A binder for this site on a DUF4443 domain-containing protein from Nitrososphaeraceae had to reconcile different kinds of chemistry. The surface consisted largely of loops, in which hydrophobic side chains lay among arginines, lysines and exposed backbone groups. Covering the former without depriving the latter of polar partners was the problem. All structures and binding outcomes described here were computed, and none was measured in an assay.

Target sequence: MHLVVNTLKAISSRYAPSRILSFNSAHVFKTLQLLKRDGHVSRLLLINELGLGEGSIKTLIKHLKMEKLILTTQKGTTMTERGEKIFEEMSQYICSETQVPKSSISIAEYNHAILLRNLKFAIKRGVEQRDAAIKVGAKGATTLLYNNGKFLIPGSKFNALKEEKAIEKLLKDNLKPIENDIIVIGSDDNSYITAELASKSAALQTLENHEDHKGLEFIIR

Starting binder sequence: MTEEEIKEEIWKQFYRFLKIFFSEEHKPTPEDLAIYDRALELMARIQEKYNEADVRELARLLSKY

Predicted complex (target, then binder):
């Protein structure tokens, strides 16, 4: 997992100190998801699915090739064996996802939920997940712990979905959580893709934090 | 206010409070985090068993926001 985190950081990091990239690690992760889903993808698909311009997509592809995660064929862009292995490792921690309709507990119009497994140790109050969402331009994010059939605010026994049974059922049915899974709901008022990138940015930040601290988890256990 | 009206108001105010913490652009101070932790503790207790003292303390904390 340490190699995976470093690879994502390398792909999404600035080439030069004064240059700001138009894509981030959430765009990288979604690109790998699309490659896994479709086998081969076109630049047009990536432009539409990522909400990025053609120049940004060209740079993203360049960075992915430099890290040997993809190659280009006549059928389009596809993952290498290295890319598939890295994505498979991430997928052990970053699992199912679903759209979530607006409700009384939503912080914005568009909401995207993502399930995180075996990452509970990296969760405090959810502020870090919110901060990751805000950094990619979203309104924020809500972090929940699945425990004993309930969705709790981390660090508390407060049942956040007690008064939102439709949302509770949707999350259970679509995400299929097990004990101690984490749910991050990225939220944005303007676009669904921004909400989705927010939840994925929070997921990747959580995975990075987990890798930094997992030795401590073994000691505390 | 009736107990049910109080429960509805405190639930509304508590969710407004939580949304500040889930969507604020500035980093919470140590005091903000202490209030957040206490407010969650009180609300979890109120969910399990209604208590007027807990509701009053929670209302005082939430009024800071």
């Amino acid at each position: 997992m340490h190699l995976v985190v470093n690879t994502l950081k390398a792909i999404s990091s600035r080439y030069a100190p004064s240059r700001i990239l138009s894509f981030n690690s959430a765009h990288v992760f979604k690109t790998l998801q699309l490659l896994k889903r479709d086998g081969h993808v076109s630049r047009l698909l990536l432009i539409n699915e990522l909400g990025l311009g053609e120049g940004s997509i060209k740079t993203l592809i360049k960075h992915l090739k430099m890290e040997k995660l993809i190659l280009t064929t006549q059928k389009g862009t596809t993952m290498t064996e290295r890319g598939e292995k890295i994505f498979e490792e991430m997928s052990q921690y970053i699992c199912s996802e679903t759209q979530v309709p607006k409700s009384s507990i939503s912080i914005a119009e568009y909401n995207h939920a993502i399930l995180l497994r075996n990452l509970k140790f990296a969760i405090k109050r959810g502020v870090e997940q919110r901060d990751a969402a805000i950094k990619v331009g979203a309104k924020g994010a809500t972090t929940l712990l699945y425990n004993n059939g309930k969705f709790l605010i981390p660090g508390s026994k407060f049942n956040a979905l007690k008064e939102e049974k439709a949302i509770e059922k949707l999350l259970k049915d679509n995400l299929k959580p097990i004990e101690n899974d984490i749910i991050v709901i990225g939220s944005d008022d303007n676009s669904y893709i921004t909400a989705e990138l927010a939840s994925k940015s929070a997921a990747l930040q959580t995975l990075e934090n987990h890798e930094d601290h997992k030795g401590l988890e073994f000691i505390i256990r | 206010m009736t107990e049910e009206e109080i429960k509805e108001e405190i639930w509304k105010q508590f969710y407004r409070f939580l949304k500040i913490f889930f969507s604020e652009e500035h980093k919470p101070t140590p005091e903000d985090l202490a209030i957040y932790d206490r407010a969650l503790e009180l609300m979890a207790r109120i969910q399990e068993k209604y208590n007027e003292a807990d509701v009053r303390e929670l209302a005082r904390l939430l009024s800071k926001y």

The binder had 65 residues, so every residue numbered above 100 below belongs to the target. Its first helix laid Trp11, Phe14 and Tyr15 against target Phe158, and the following loop hydrogen-bonded through its backbone to Arg130. The second helix met Arg125 with Leu33, Tyr36 and Asp37, then ran past Phe158. Each mutant was made from, and compared with, the best design so far, called the incumbent.

The first mutant combined p.Tyr36Gln and p.Asp37Asn in the second helix, and predicted affinity decreased sharply. Tyr36 had rested against target Arg125, while Asp37 had formed a salt bridge with it. The replacements removed both the ring and the negative charge, but the mutant could not be placed reliably on the target, so its contacts were unknown.

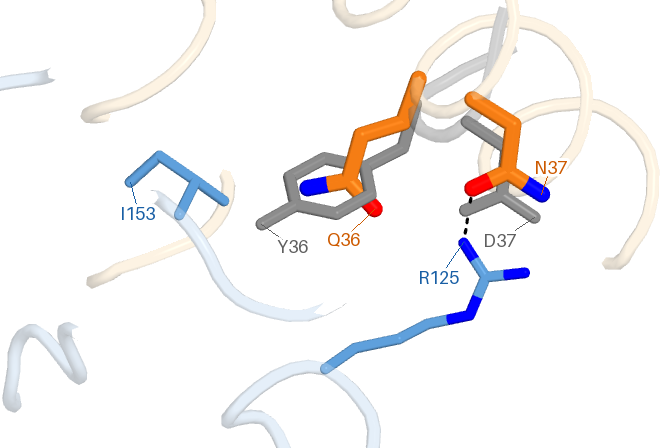
The mutations p.Tyr36Gln and p.Asp37Asn, with old side chains in gray, new ones in orange, and target Arg125 and Ile153 in blue. Each close-up shows one of several predicted models, with close polar atoms joined by dashes; the discussion ignores those that don't recur across predictions.

On its own, p.Tyr36Gln was also predicted to weaken binding greatly. Glutamine hardly reached Arg125. An aromatic ring offers arginine a broad face to lie against, and losing that face was probably costly even with Asp37 present. The starting design remained the incumbent.

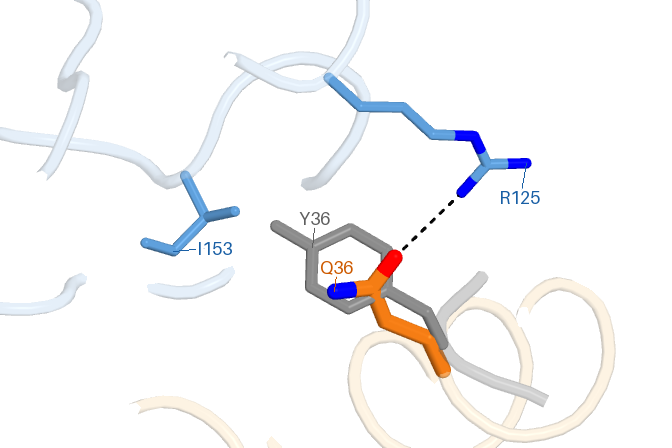
The mutation p.Tyr36Gln beside target Arg125 and Ile153.

In the loop, p.Glu24Ala increased predicted affinity and was carried forward. The backbone of Glu24 had bonded to Arg130; alanine instead touched Ile134 and made a backbone-to-backbone hydrogen bond with Lys139. This new seating of the loop apparently outweighed the loss of the bonds from binder Lys19 to Ser104 and Ser106.

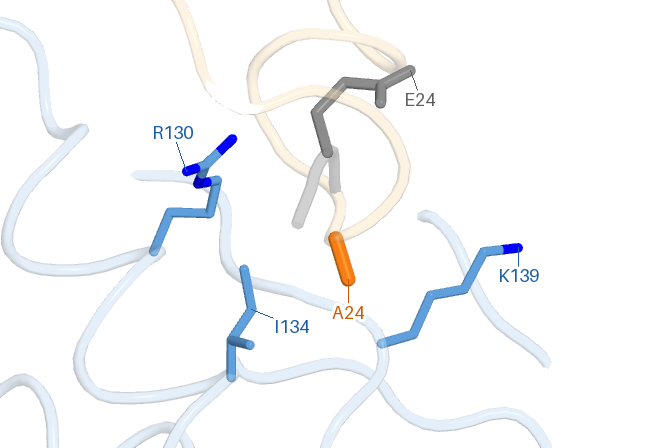
The mutation p.Glu24Ala with target Arg130, Ile134 and Lys139.

The nearby mutation p.His26Leu was predicted to strengthen binding, and this mutant became the incumbent. Both residues bonded to Arg130 through the backbone, so the benefit may have been indirect. Binder Phe21 gained contact with Val127, and Phe22 left Ile107 and Thr142 for Arg125 and Gly126.

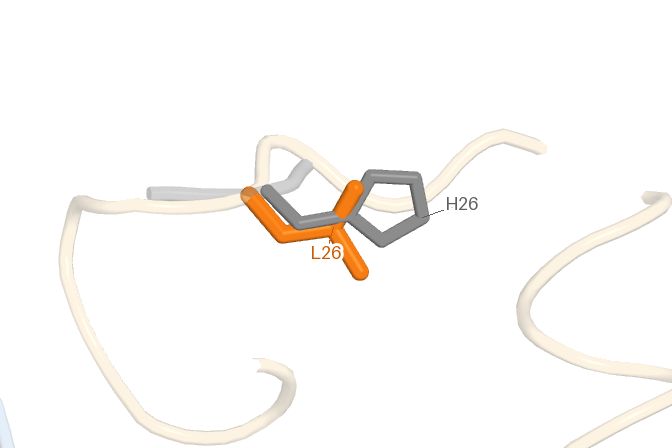
The mutation p.His26Leu, with no target residue near enough to draw.

Restoring glutamate with p.Ala24Glu left predicted affinity about the same, and alanine stayed. This time glutamate kept the Ile134 contact and the backbone bond to Lys139. With Leu26 present, the seating of the loop seemed to matter more than which of these side chains occupied position 24.

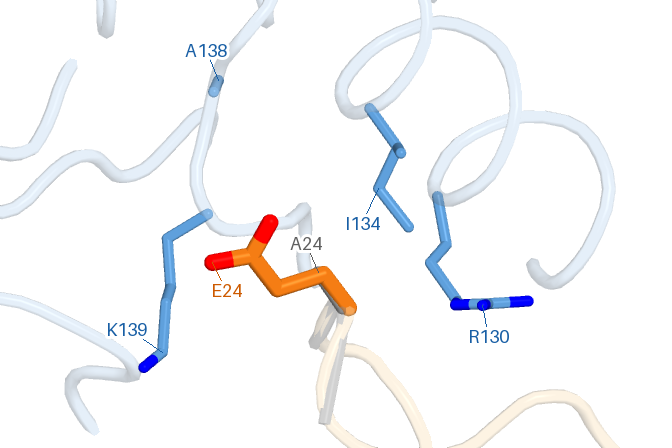
The mutation p.Ala24Glu among target Arg130, Ile134, Ala138 and Lys139.

A mutant carrying p.Phe21Ile in the first helix and p.Leu40Phe in the second was expected to be a weaker binder. Position 21 lost Val127, and position 40 lost Ser156 while keeping Ile153 and Phe158. Binder Tyr15 also let go of Phe158 and Ala160, and Phe22 of Arg125. Either removing one ring or making room for the other could have disturbed the fit.

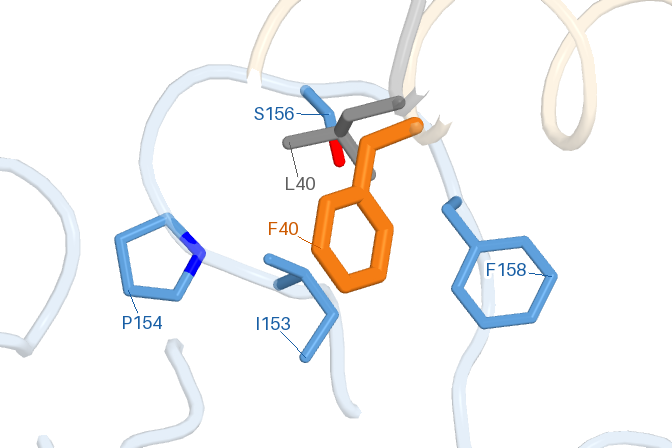
The mutation p.Leu40Phe with target Ile153, Pro154, Ser156 and Phe158.

For p.Ser23Trp, in the loop, the predicted effect was strongly negative. Serine had lain against Lys139 with its backbone bonded to Arg130. Tryptophan exchanged these partners for Ile105, Ile107 and Gly140, while binder Tyr15, Phe21 and Phe22 lost Ile105, Val127 and Arg125, respectively. The bulky indole found hydrophobic company, but probably displaced its neighbours in doing so.

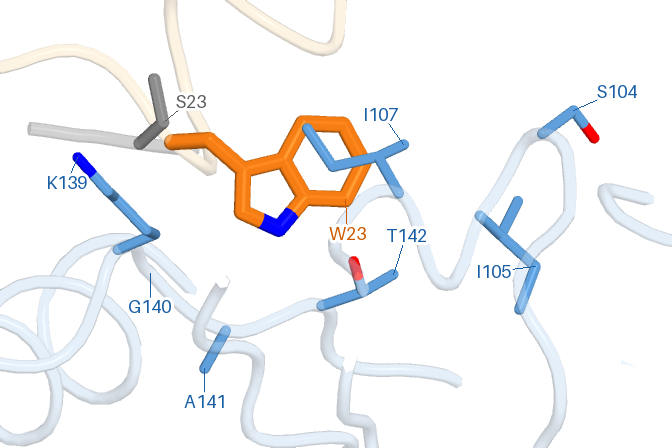
The mutation p.Ser23Trp amid target residues including Ile105, Ile107, Lys139 and Gly140.

The mutation p.Leu40Ser was predicted to be harmless but offered no gain and was not kept. Leucine's packing against Ile153, Ser156 and Phe158 gave way to a backbone hydrogen bond to Ser156. Binder Tyr36 now reached Ile153, and Glu25 formed a salt bridge with Lys139, which may have compensated. A large hydrophobic side chain appeared dispensable here.

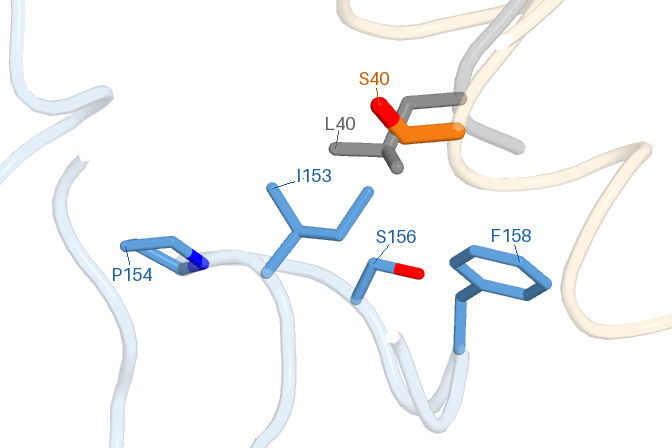
The mutation p.Leu40Ser beside target Ile153, Pro154, Ser156 and Phe158.

Predicted affinity was essentially unchanged by p.Lys27Arg, and the incumbent stood. Either side chain only grazed Arg130 from the loop, so exchanging one positive residue for another at the margin of the interface had little to alter.

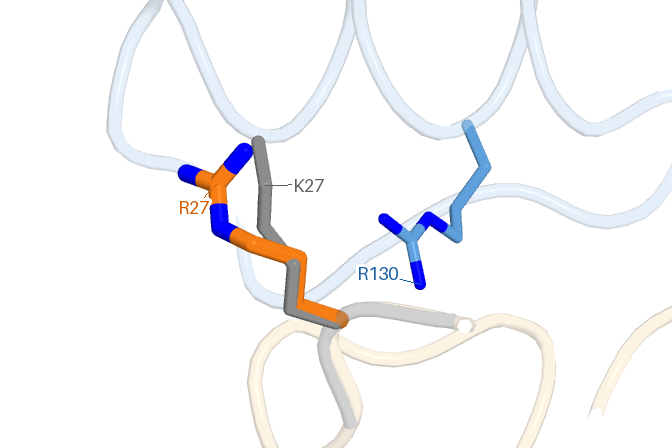
The mutation p.Lys27Arg near target Arg130.

Together, p.Asp37Glu and p.Gln47Phe in the second helix were predicted to be very harmful. Glutamate preserved the salt bridge with Arg125. Gln47 had touched Phe158, Asn159 and Lys162 and hydrogen-bonded to the Asn159 backbone, whereas phenylalanine, lacking a polar group, kept only Phe158. The lost amide was the likelier cause, although neither mutation was tried alone.

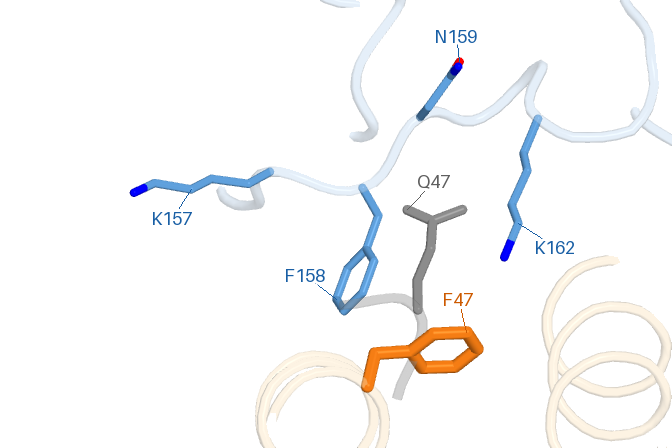
The mutation p.Gln47Phe with target Lys157, Phe158, Asn159 and Lys162.

With p.Leu26Asp, predicted affinity decreased steeply. The backbone bond to Arg130 survived, but binder Phe22 withdrew from Arg125, Gly126 and Arg130 and returned to Ile107 and Thr142. This largely undid the shift seen when leucine arrived, suggesting that residue 26 influenced how the end of the first helix sat.

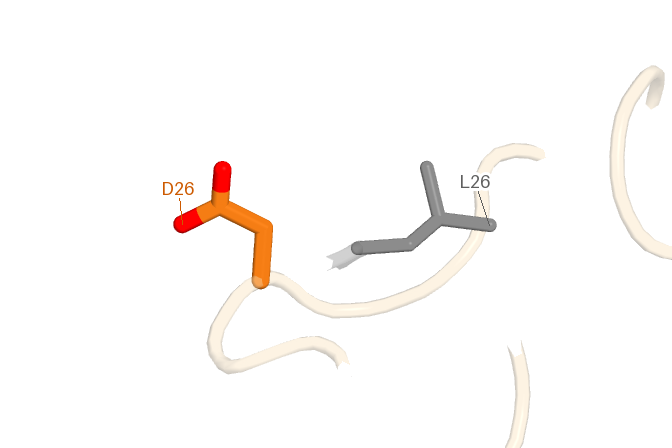
The mutation p.Leu26Asp, with the old binder laid onto the new pose and no target residue close enough to draw.

The loop pair p.Ser23Met and p.Leu26Gln was predicted to weaken binding. Methionine retained serine's contacts and added Ile107, and glutamine retained the backbone bond to Arg130. However, Phe21 lost Val127, and Phe22 again left Arg125 and Gly126. The pattern resembled the other designs lacking Leu26, though methionine could have contributed.

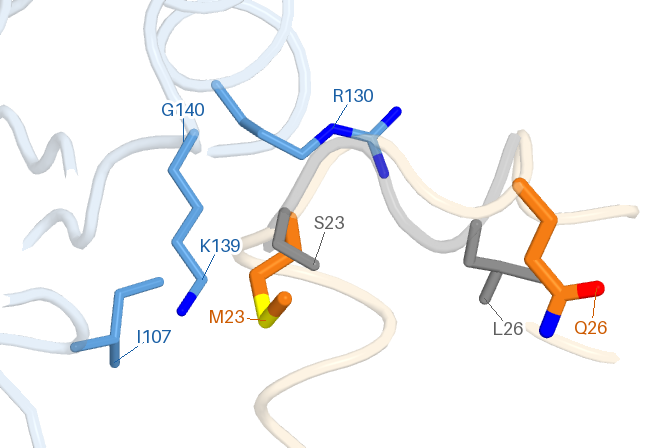
The mutations p.Ser23Met and p.Leu26Gln with target Ile107, Arg130, Lys139 and Gly140.

In the second helix, p.Leu40Val with p.Met43Ala had a positive predicted effect, and both passed into the incumbent. Valine kept Ile153 but gave up Ser156 and Phe158, while alanine still touched Phe158 as methionine had. Binder Phe14 and Leu18 now reached Ile153. Smaller side chains may have let the first helix settle closer, but the credit could not be divided between them.

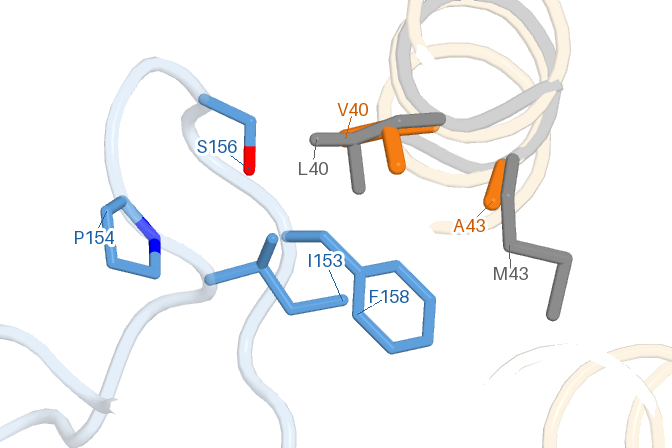
The mutations p.Leu40Val and p.Met43Ala beside target Ile153, Pro154, Ser156 and Phe158.

The first-helix mutation p.Tyr15Arg was predicted to be roughly neutral and was not retained. Tyrosine had contacted Ser104, Ile105 and Phe158 and bonded to the Ala160 backbone. Arginine kept Ser104 and formed a salt bridge with Glu163, apparently an even trade of packing for charge pairing.

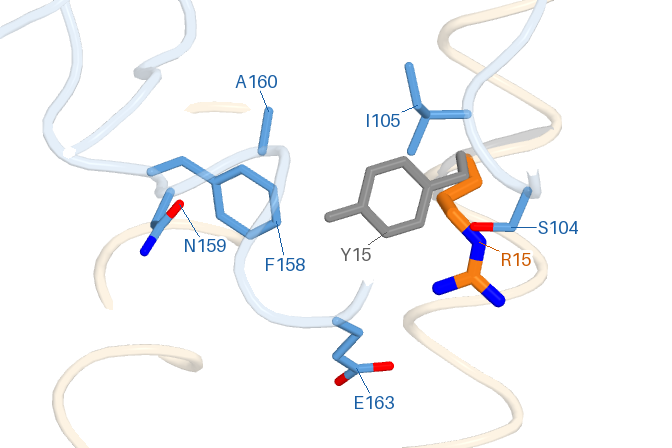
The mutation p.Tyr15Arg with target residues including Ser104, Ile105, Phe158, Ala160 and Glu163.

One helical turn along, p.Leu18Phe made no appreciable difference to predicted affinity, so leucine stayed. The ring maintained the Ile153 contact and extended to Ile105 and Thr142. The contacts did not explain why this extra packing brought no benefit.

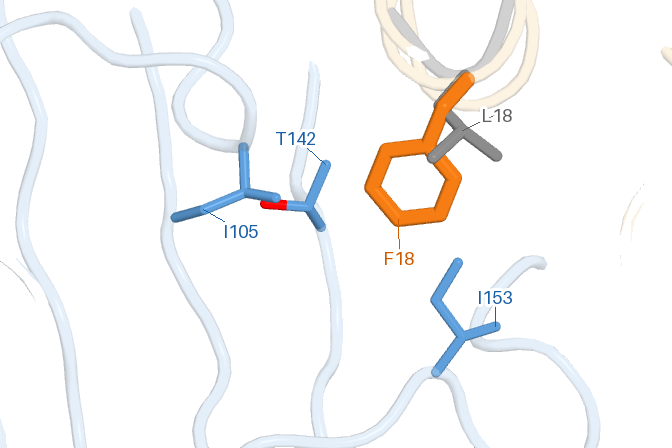
The mutation p.Leu18Phe among target Ile105, Thr142 and Ile153.

The mutant with p.Asp37Pro and p.Ala43Gly was expected to be a much weaker binder. Proline abolished the salt bridge with Arg125, and glycine scarcely met Phe158, where alanine had rested. Both residues also tend to destabilize helices, proline by lacking a backbone NH and glycine through its flexibility, so the second helix itself may have suffered.

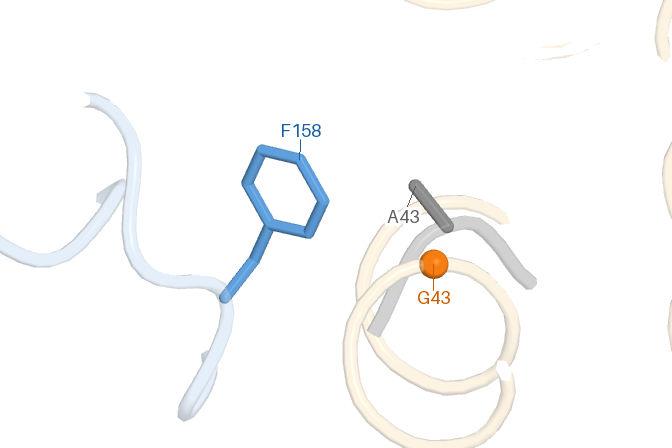
The mutation p.Ala43Gly beside target Phe158.

The best design overall therefore carried p.Glu24Ala, p.His26Leu, p.Leu40Val and p.Met43Ala. Its interface was modelled with confidence, and it was expected to be a far stronger binder than the starting design.

Final binder sequence: MTEEEIKEEIWKQFYRFLKIFFSAELKPTPEDLAIYDRAVELAARIQEKYNEADVRELARLLSKY

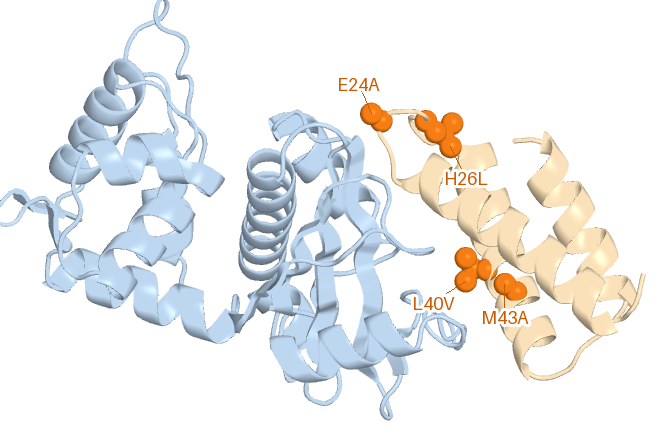
The whole final complex, with the target in pale blue, the binder in pale orange and side chains that differ from the start as orange spheres.

Taken together, the predictions favored hydrophobic cover for target Ile153 and Phe158, supplied by binder Trp11, Phe14, Tyr15 and Leu18 alongside the compact pair Val40 and Ala43. At target Arg125 they favored an aromatic ring at position 36 and, on less direct evidence, an acid at 37. Position 47 appeared to suit a side chain able to hydrogen-bond to the Asn159 backbone. In the loop, small Ser23 and hydrophobic Leu26 were preferred, with the backbone bonded to Arg130 and Lys139 and neighbouring Phe22 seated against Arg125 and Gly126.

Positions 15, 18 and 27 tolerated the alternatives tried, as did 24 once Leu26 was present. The predictions argued against tryptophan at 23, aspartate at 26 and glutamine at 36 and, from paired mutations only, against phenylalanine at 40 or 47 and helix-breaking residues in the second helix.